Editing an antibody Fv against a bacterial YfcL family protein

The starting design was an antibody Fv that sat on a largely helical surface of a bacterial YfcL family protein, with its heavy chain making most of the contacts. All structures and binding effects described here were predicted by computer, and none is an experimental finding.

Target sequence, possibly one domain of the protein: MQIERAENLLQWLLSEEDCENDDRRFYCSYLIAHTSLAMSDSVSDSNFFSTMAQSLLETLDKDKLSDQDKTGINSLWLEACDL

Starting design: VH: EVQLVESGGGLVQPGGSLRLSCAASGFTFKYAFIHWVRQSPGKGLEWVARIIILVNSARYADSVKGRFTISADTSKNTAYLQMNSLRAEDTAIYYCSRASQSRYMALGYWGQGTLVTVSS VL: DIQMTQSPILLSASVGDRVTITCRASQDIYSGLAWYQQRTNGSPRLLIYSGSNLYSGVPSRFSGSRSGTDFTLTISSLQPEDEADYYCQQHFSSIYTFGAGTKVEIK

Binder residues carry H: for the heavy chain or L: for the light, and target residues have no prefix, so H34 is a target histidine. Numbering is sequential along each chain.

In CDR-H1, H:Y31 lay against M39 and hydrogen bonded to D45, while H:F33 rested on S36. CDR-H2 set H:I52 on L14, H:L54 on E7 and M39, and H:V55 on E7, L10 and Q11, with H:R59 salt bridged to E17 and D18. In CDR-H3, H:R103 leaned on H34 and T59 near the like-charged K62, H:Y104 hydrogen bonded to D63, and H:M105 met A33. L:Y30 and L:F92 both packed against F26. Each round edited the working design, meaning the best one so far.

Round 1. H:R59K with H:R103L, predicted call: far worse. The variant had no reliable pose, so its contacts could not be read. Lysine kept the charge at H:59 but had less reach toward E17 and D18, and lacked arginine's broad hydrogen bonding head. Leucine at H:103 removed the charge near K62 but also changed the shape lying against H34 and T59. Either edit could have been responsible, and the starting design stayed.

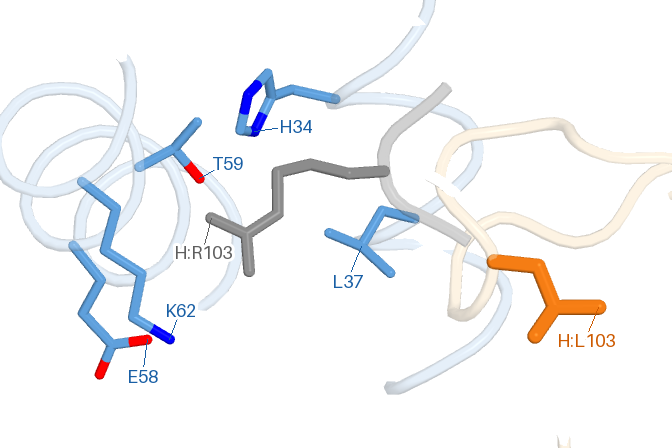
H:R103L laid onto the earlier design's pose near H34, T59 and K62, with the old side chain gray, the new one orange and target residues blue. Each close-up shows one of several predicted models, with close polar atoms joined by dashes; only those that persist from model to model count as bonds in the text.

Round 2. Entry for H:Q101V with L:F92D, predicted verdict: an improved binder. H:Q101 in CDR-H3 had only brushed L37, S40 and D41, and valine made no lasting contact. In CDR-L3, L:F92 had packed against F26, whereas aspartate just grazed S29. These contacts did not explain the gain, and neither edit was tested alone. Both went into the working design.

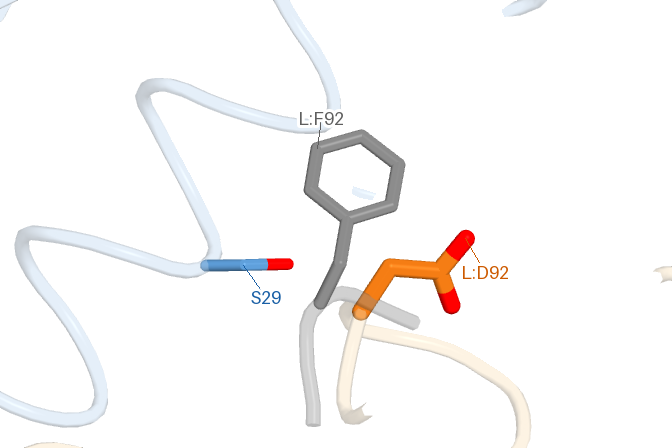
L:F92D beside S29, with the old binder laid onto the new pose.

Round 3. Status of H:F33L with H:S57I: predicted affinity sharply diminished versus the working design. H:F33 had been resting on I32 and S36, and H:S57 in CDR-H2 had been just within reach of L14. The variant traded a flat ring for a smaller branched group and a small polar residue for a bulky hydrophobic one. No dependable pose emerged to separate the effects, and both edits were dropped.

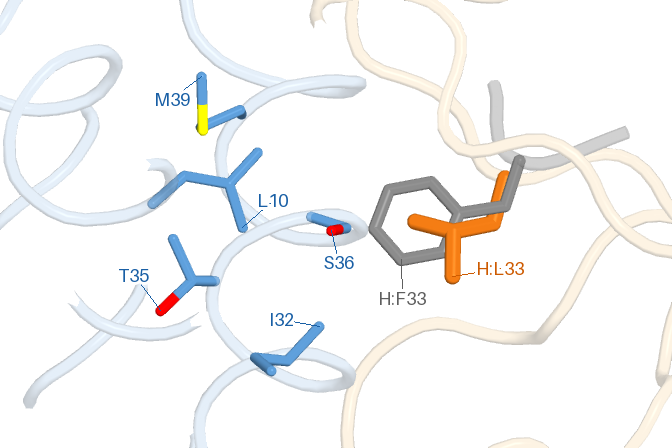
H:F33L among L10, I32, T35, S36 and M39.

Round 4. Variant H:F33L alone, modelled against the target: a large loss in affinity. Again the binder could not be placed with confidence. Leucine is still hydrophobic, so the helix surface at I32 and S36 probably needed the breadth of the phenylalanine ring. This edit was enough to account for round 3, leaving the effect of H:S57I unknown. H:F33 stayed.

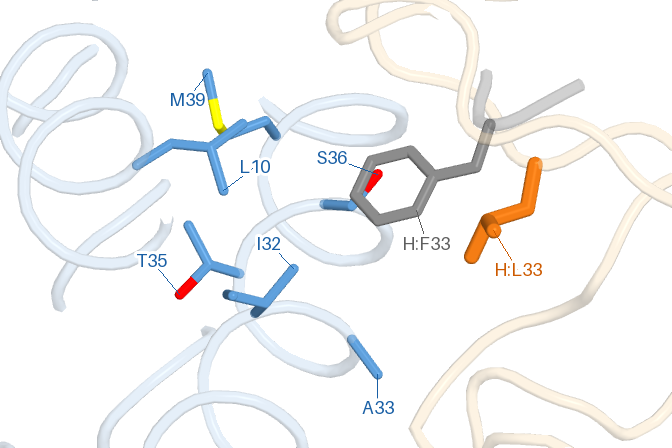
H:F33L with L10, I32, A33, T35, S36 and M39 around it.

Round 5. H:V55L, predicted call: much worse. Valine had fitted against E7, L10 and Q11, and the leucine variant gave no trustworthy pose. Leucine is only one carbon larger, but it branches farther from the backbone and reaches farther out. It may have crowded a spot that suited a compact side chain, and valine was kept.

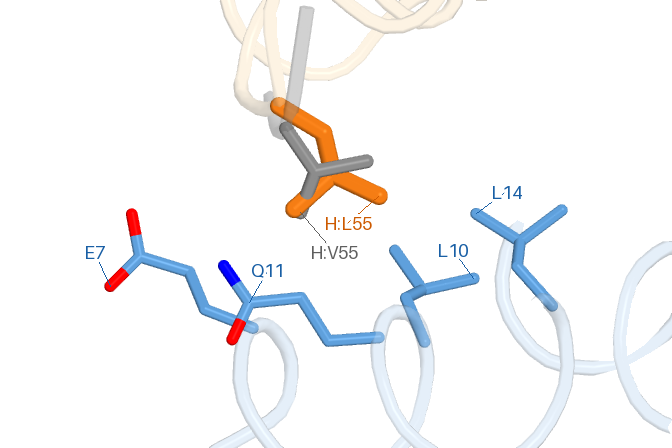
H:V55L laid onto the earlier design's pose beside E7, L10, Q11 and L14.

Round 6. Entry for H:F33L with H:Y104K, predicted verdict: a severely impaired binder. The rings that had met I32 and S36 (H:F33) and, in the working design, Y30 (H:Y104) were both gone, and the pose was left unresolved. Because H:F33L had already caused a large drop alone, this said little about lysine at H:104. Neither edit was kept.

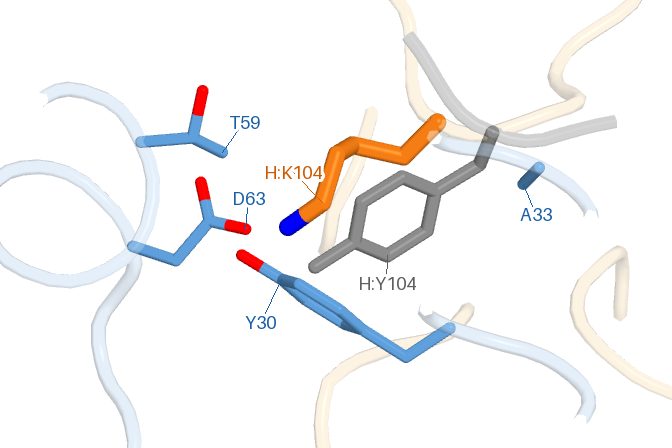
H:Y104K laid onto the earlier design's pose near Y30, A33, T59 and D63.

Round 7. Status of H:I52V: predicted affinity diminished versus the working design. Valine still touched L14, as isoleucine had, but with one carbon fewer it presumably filled that hydrophobic contact less well. A hydrogen bond from H:T28 to D41 also disappeared elsewhere. Isoleucine stayed.

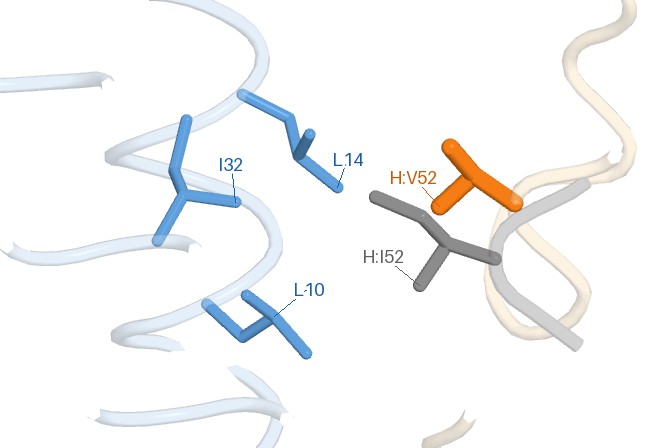
H:I52V next to L10, L14 and I32.

Round 8. Variant H:S100N, modelled against the target: a steep loss in affinity. The serine had no regular contact with the target, and the asparagine variant had no credible pose, so contacts offered no explanation. One possibility was that the larger side chain disturbed the shape of CDR-H3. The edit was discarded.

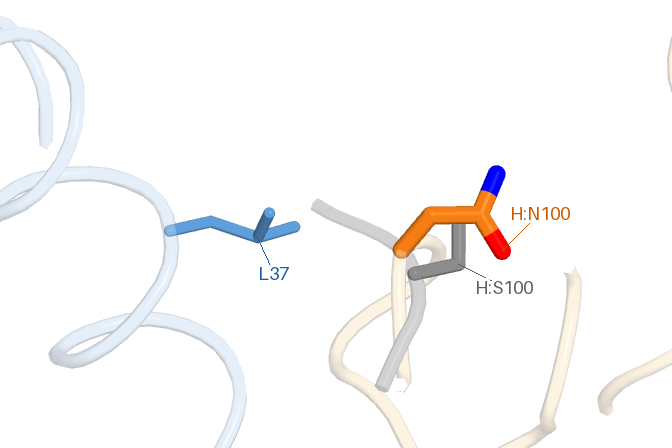
H:S100N shown with L37.

Round 9. H:R59M with H:Y104E, predicted call: worse. Uncharged methionine gave up the salt bridges to E17 and D18 and found no lasting partner. Glutamate only skimmed F26, Y30 and A33, where tyrosine had packed against Y30. The pose shifted too: H:T28 left D41 for packing and a backbone hydrogen bond with S40, and H:K30 paired with E7, while H:L54 came off M39 and H:V55 off E7. The new contacts apparently did not repay the losses, and the working design stood.

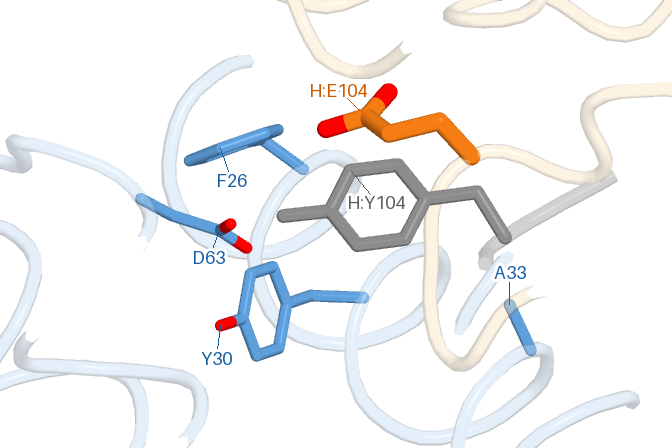
H:Y104E near F26, Y30, A33 and D63.

Round 10. Entry for L:Y30R, predicted verdict: an improved binder. This CDR-L1 tyrosine had hydrogen bonded to D23 and lain against D23 and F26. Arginine kept the contact with F26, packed against D69 too, and formed salt bridges with D23 and D69. A long side chain with a positive tip plausibly suited an aromatic ring flanked by acids. The gain came despite losing the H:T28 hydrogen bond to D41, and L:R30 joined the working design.

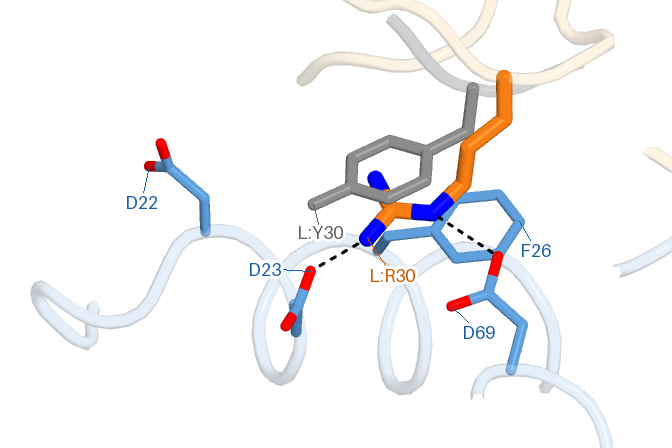
L:Y30R among D22, D23, F26 and D69.

Round 11. Status of L:R30G: predicted affinity greatly diminished versus the working design. Glycine had no side chain to pair with D23 and D69 or to cover F26, and no convincing pose was found. Charge, packing and backbone restraint all changed at once, so any of them could have mattered. Arginine stayed.

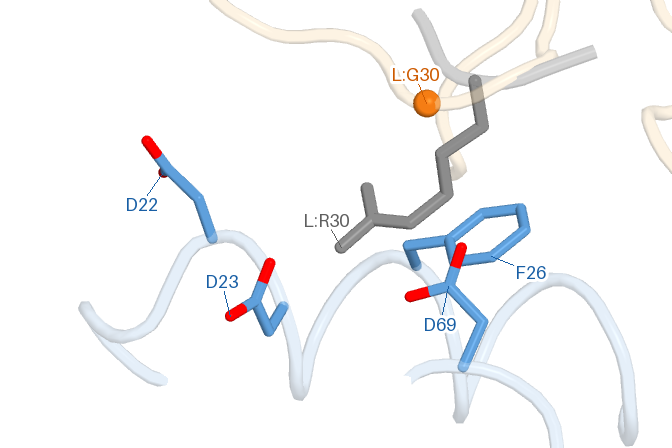
L:R30G with D22, D23, F26 and D69.

Round 12. Variant H:S57G with L:R30L, modelled against the target: a large loss in affinity. The pose was again uncertain. Leucine could in principle have packed against F26, but it offered D23 and D69 neither arginine's charge nor tyrosine's hydroxyl. That made it a likely cause, although glycine at H:57, which removed a light touch on L14 and may have loosened CDR-H2, could have contributed. Both were dropped.

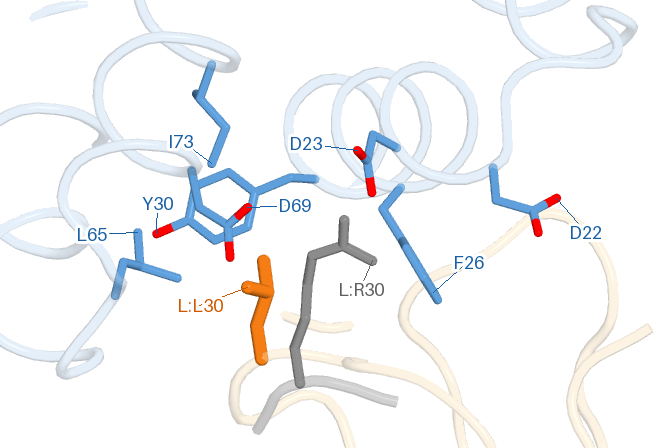
L:R30L near D22, D23, F26, Y30, L65, D69 and I73.

Round 13. H:S102H with H:Y104G, predicted call: better. The serine had hovered near Y30, A33, H34, L37, T59 and D63 without engaging them firmly. Histidine settled against H34, L37 and T59 and hydrogen bonded to H34, including a backbone-to-backbone bond. H:Y104, which by then rested on A33, became a glycine that only grazed it. The new ring may have filled unused space while glycine gave the loop room, but the credit could not be divided. Both edits were carried forward.

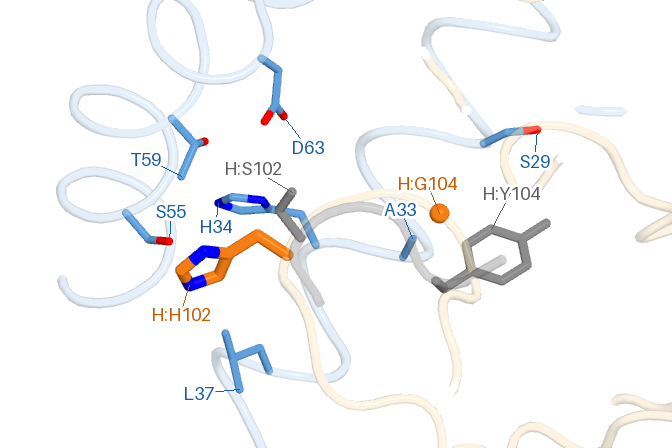
H:S102H and H:Y104G with S29, A33, H34, L37, S55, T59 and D63.

Round 14. Entry for H:R59V, predicted verdict: an impaired binder. Valine lost the salt bridge to E17 and made no steady contact of its own. Much as in round 9, H:T28 gained contacts with S40 and H:K30 with E7, while H:L54 left M39 and H:V55 left E7 and L10. Seeing this with a single edit suggested that arginine helped hold CDR-H2 in place. It was retained.

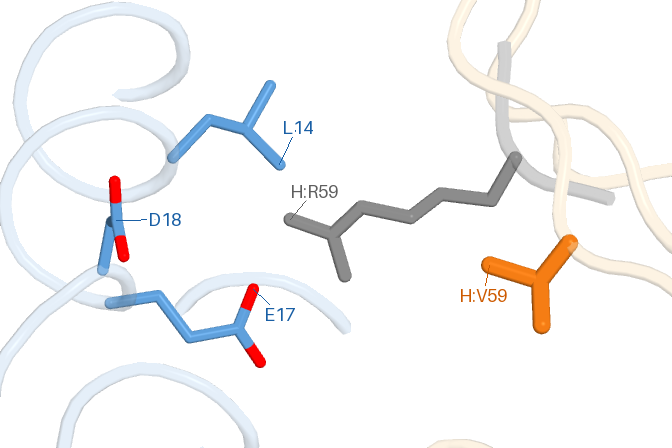
H:R59V beside L14, E17 and D18.

Round 15. Status of L:H91S with L:D92Y: predicted affinity far below that of the working design. Neither residue at L:91 consistently reached the target. Tyrosine at L:92 lay against F26, as the aspartate by then also did. Elsewhere H:Y31 gained S40 and H:V101 gained A33 and L37, but H:V55 lost E7 and H:H102 lost its hydrogen bonds to H34. The CDR-L3 edits may have acted indirectly on the heavy chain, though the contacts left the size of the drop unexplained. Neither was kept.

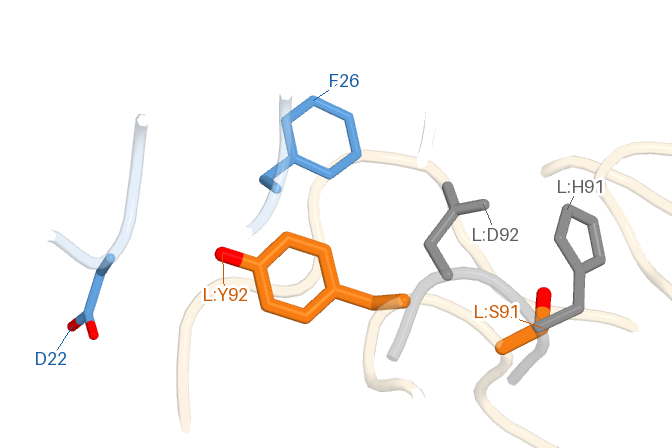
L:D92Y and L:H91S shown with D22 and F26.

Round 16. Variant H:S57N with L:Y96W, modelled against the target: essentially no change in affinity. Asparagine packed against L14, which serine had only brushed, and neither aromatic residue at L:96 in CDR-L3 held a target contact. H:H102 lost a hydrogen bond to H34, and H:R103 came off F26. Small gains and losses may have cancelled, and the working design was unchanged.

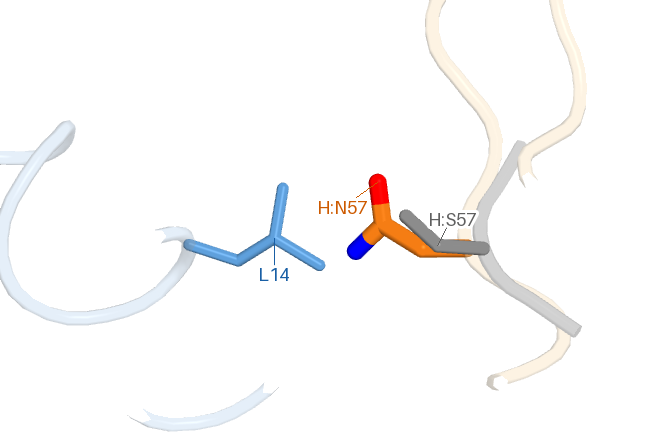
H:S57N next to L14.

Round 17. L:Y49L with L:S52A, predicted call: little or no difference. The framework tyrosine had only just reached K62, and leucine made no lasting contact. In CDR-L2, alanine lacked the hydroxyl for serine's hydrogen bond to the loop residue K64. H:H102 also lost its packing and hydrogen bonds with H34, which cautioned against treating those as the whole explanation for round 13 or 15. The edits were not adopted.

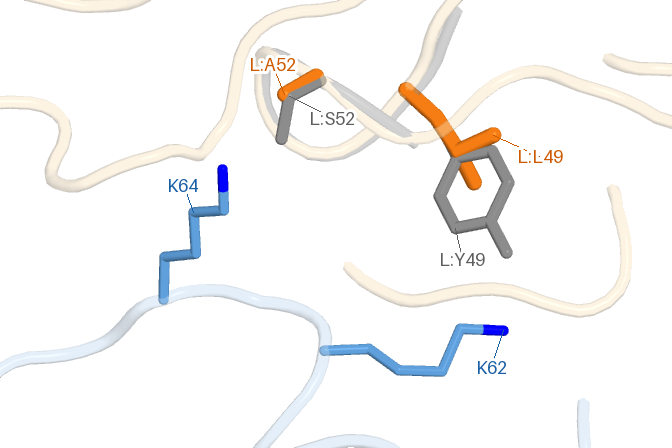
L:S52A and L:Y49L near K62 and K64.

The best design overall was the one from round 13, carrying H:Q101V, H:S102H, H:Y104G, L:Y30R and L:F92D. It was predicted to bind far better than the start, with moderate confidence in the modelled interface.

Final design: VH: EVQLVESGGGLVQPGGSLRLSCAASGFTFKYAFIHWVRQSPGKGLEWVARIIILVNSARYADSVKGRFTISADTSKNTAYLQMNSLRAEDTAIYYCSRASVHRGMALGYWGQGTLVTVSS VL: DIQMTQSPILLSASVGDRVTITCRASQDIRSGLAWYQQRTNGSPRLLIYSGSNLYSGVPSRFSGSRSGTDFTLTISSLQPEDEADYYCQQHDSSIYTFGAGTKVEIK

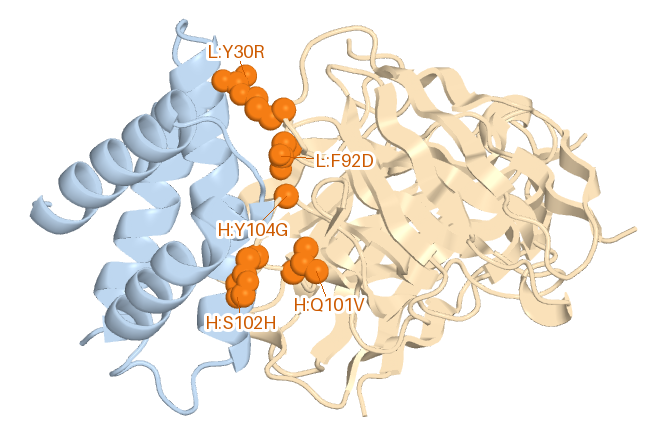
The whole final complex, with the target pale blue, the binder pale orange and side chains that differ from the start as orange spheres.

For this target, the predictions favored a closely fitted hydrophobic heavy-chain surface: an aromatic ring at H:33 on I32 and S36, isoleucine at H:52 on L14, and compact valine at H:55 against E7, L10 and Q11. H:Y31 and H:L54 covered I3 and M39 but were never varied. Arginine was favored at the acidic patches, with H:R59 facing E17 and L:R30 reaching D23 and D69 while lying on F26.

In CDR-H3, the favored combination was histidine at H:102, against H34, L37 and T59, with glycine at H:104, flanking an H:R103 that packed on F26, Y30 and D63. H:V101 and L:D92 were likewise supported only as a pair. Small polar residues at L:31, L:50 and L:53 hydrogen bonded to D63 but went untested, while the nearby bond from L:S52 to K64 appeared dispensable.

The predictions argued against removing either arginine from its acidic patch, shrinking H:F33 or H:I52, and enlarging H:V55 or H:S100. Neither a conservative substitution nor a position without target contacts could be assumed safe.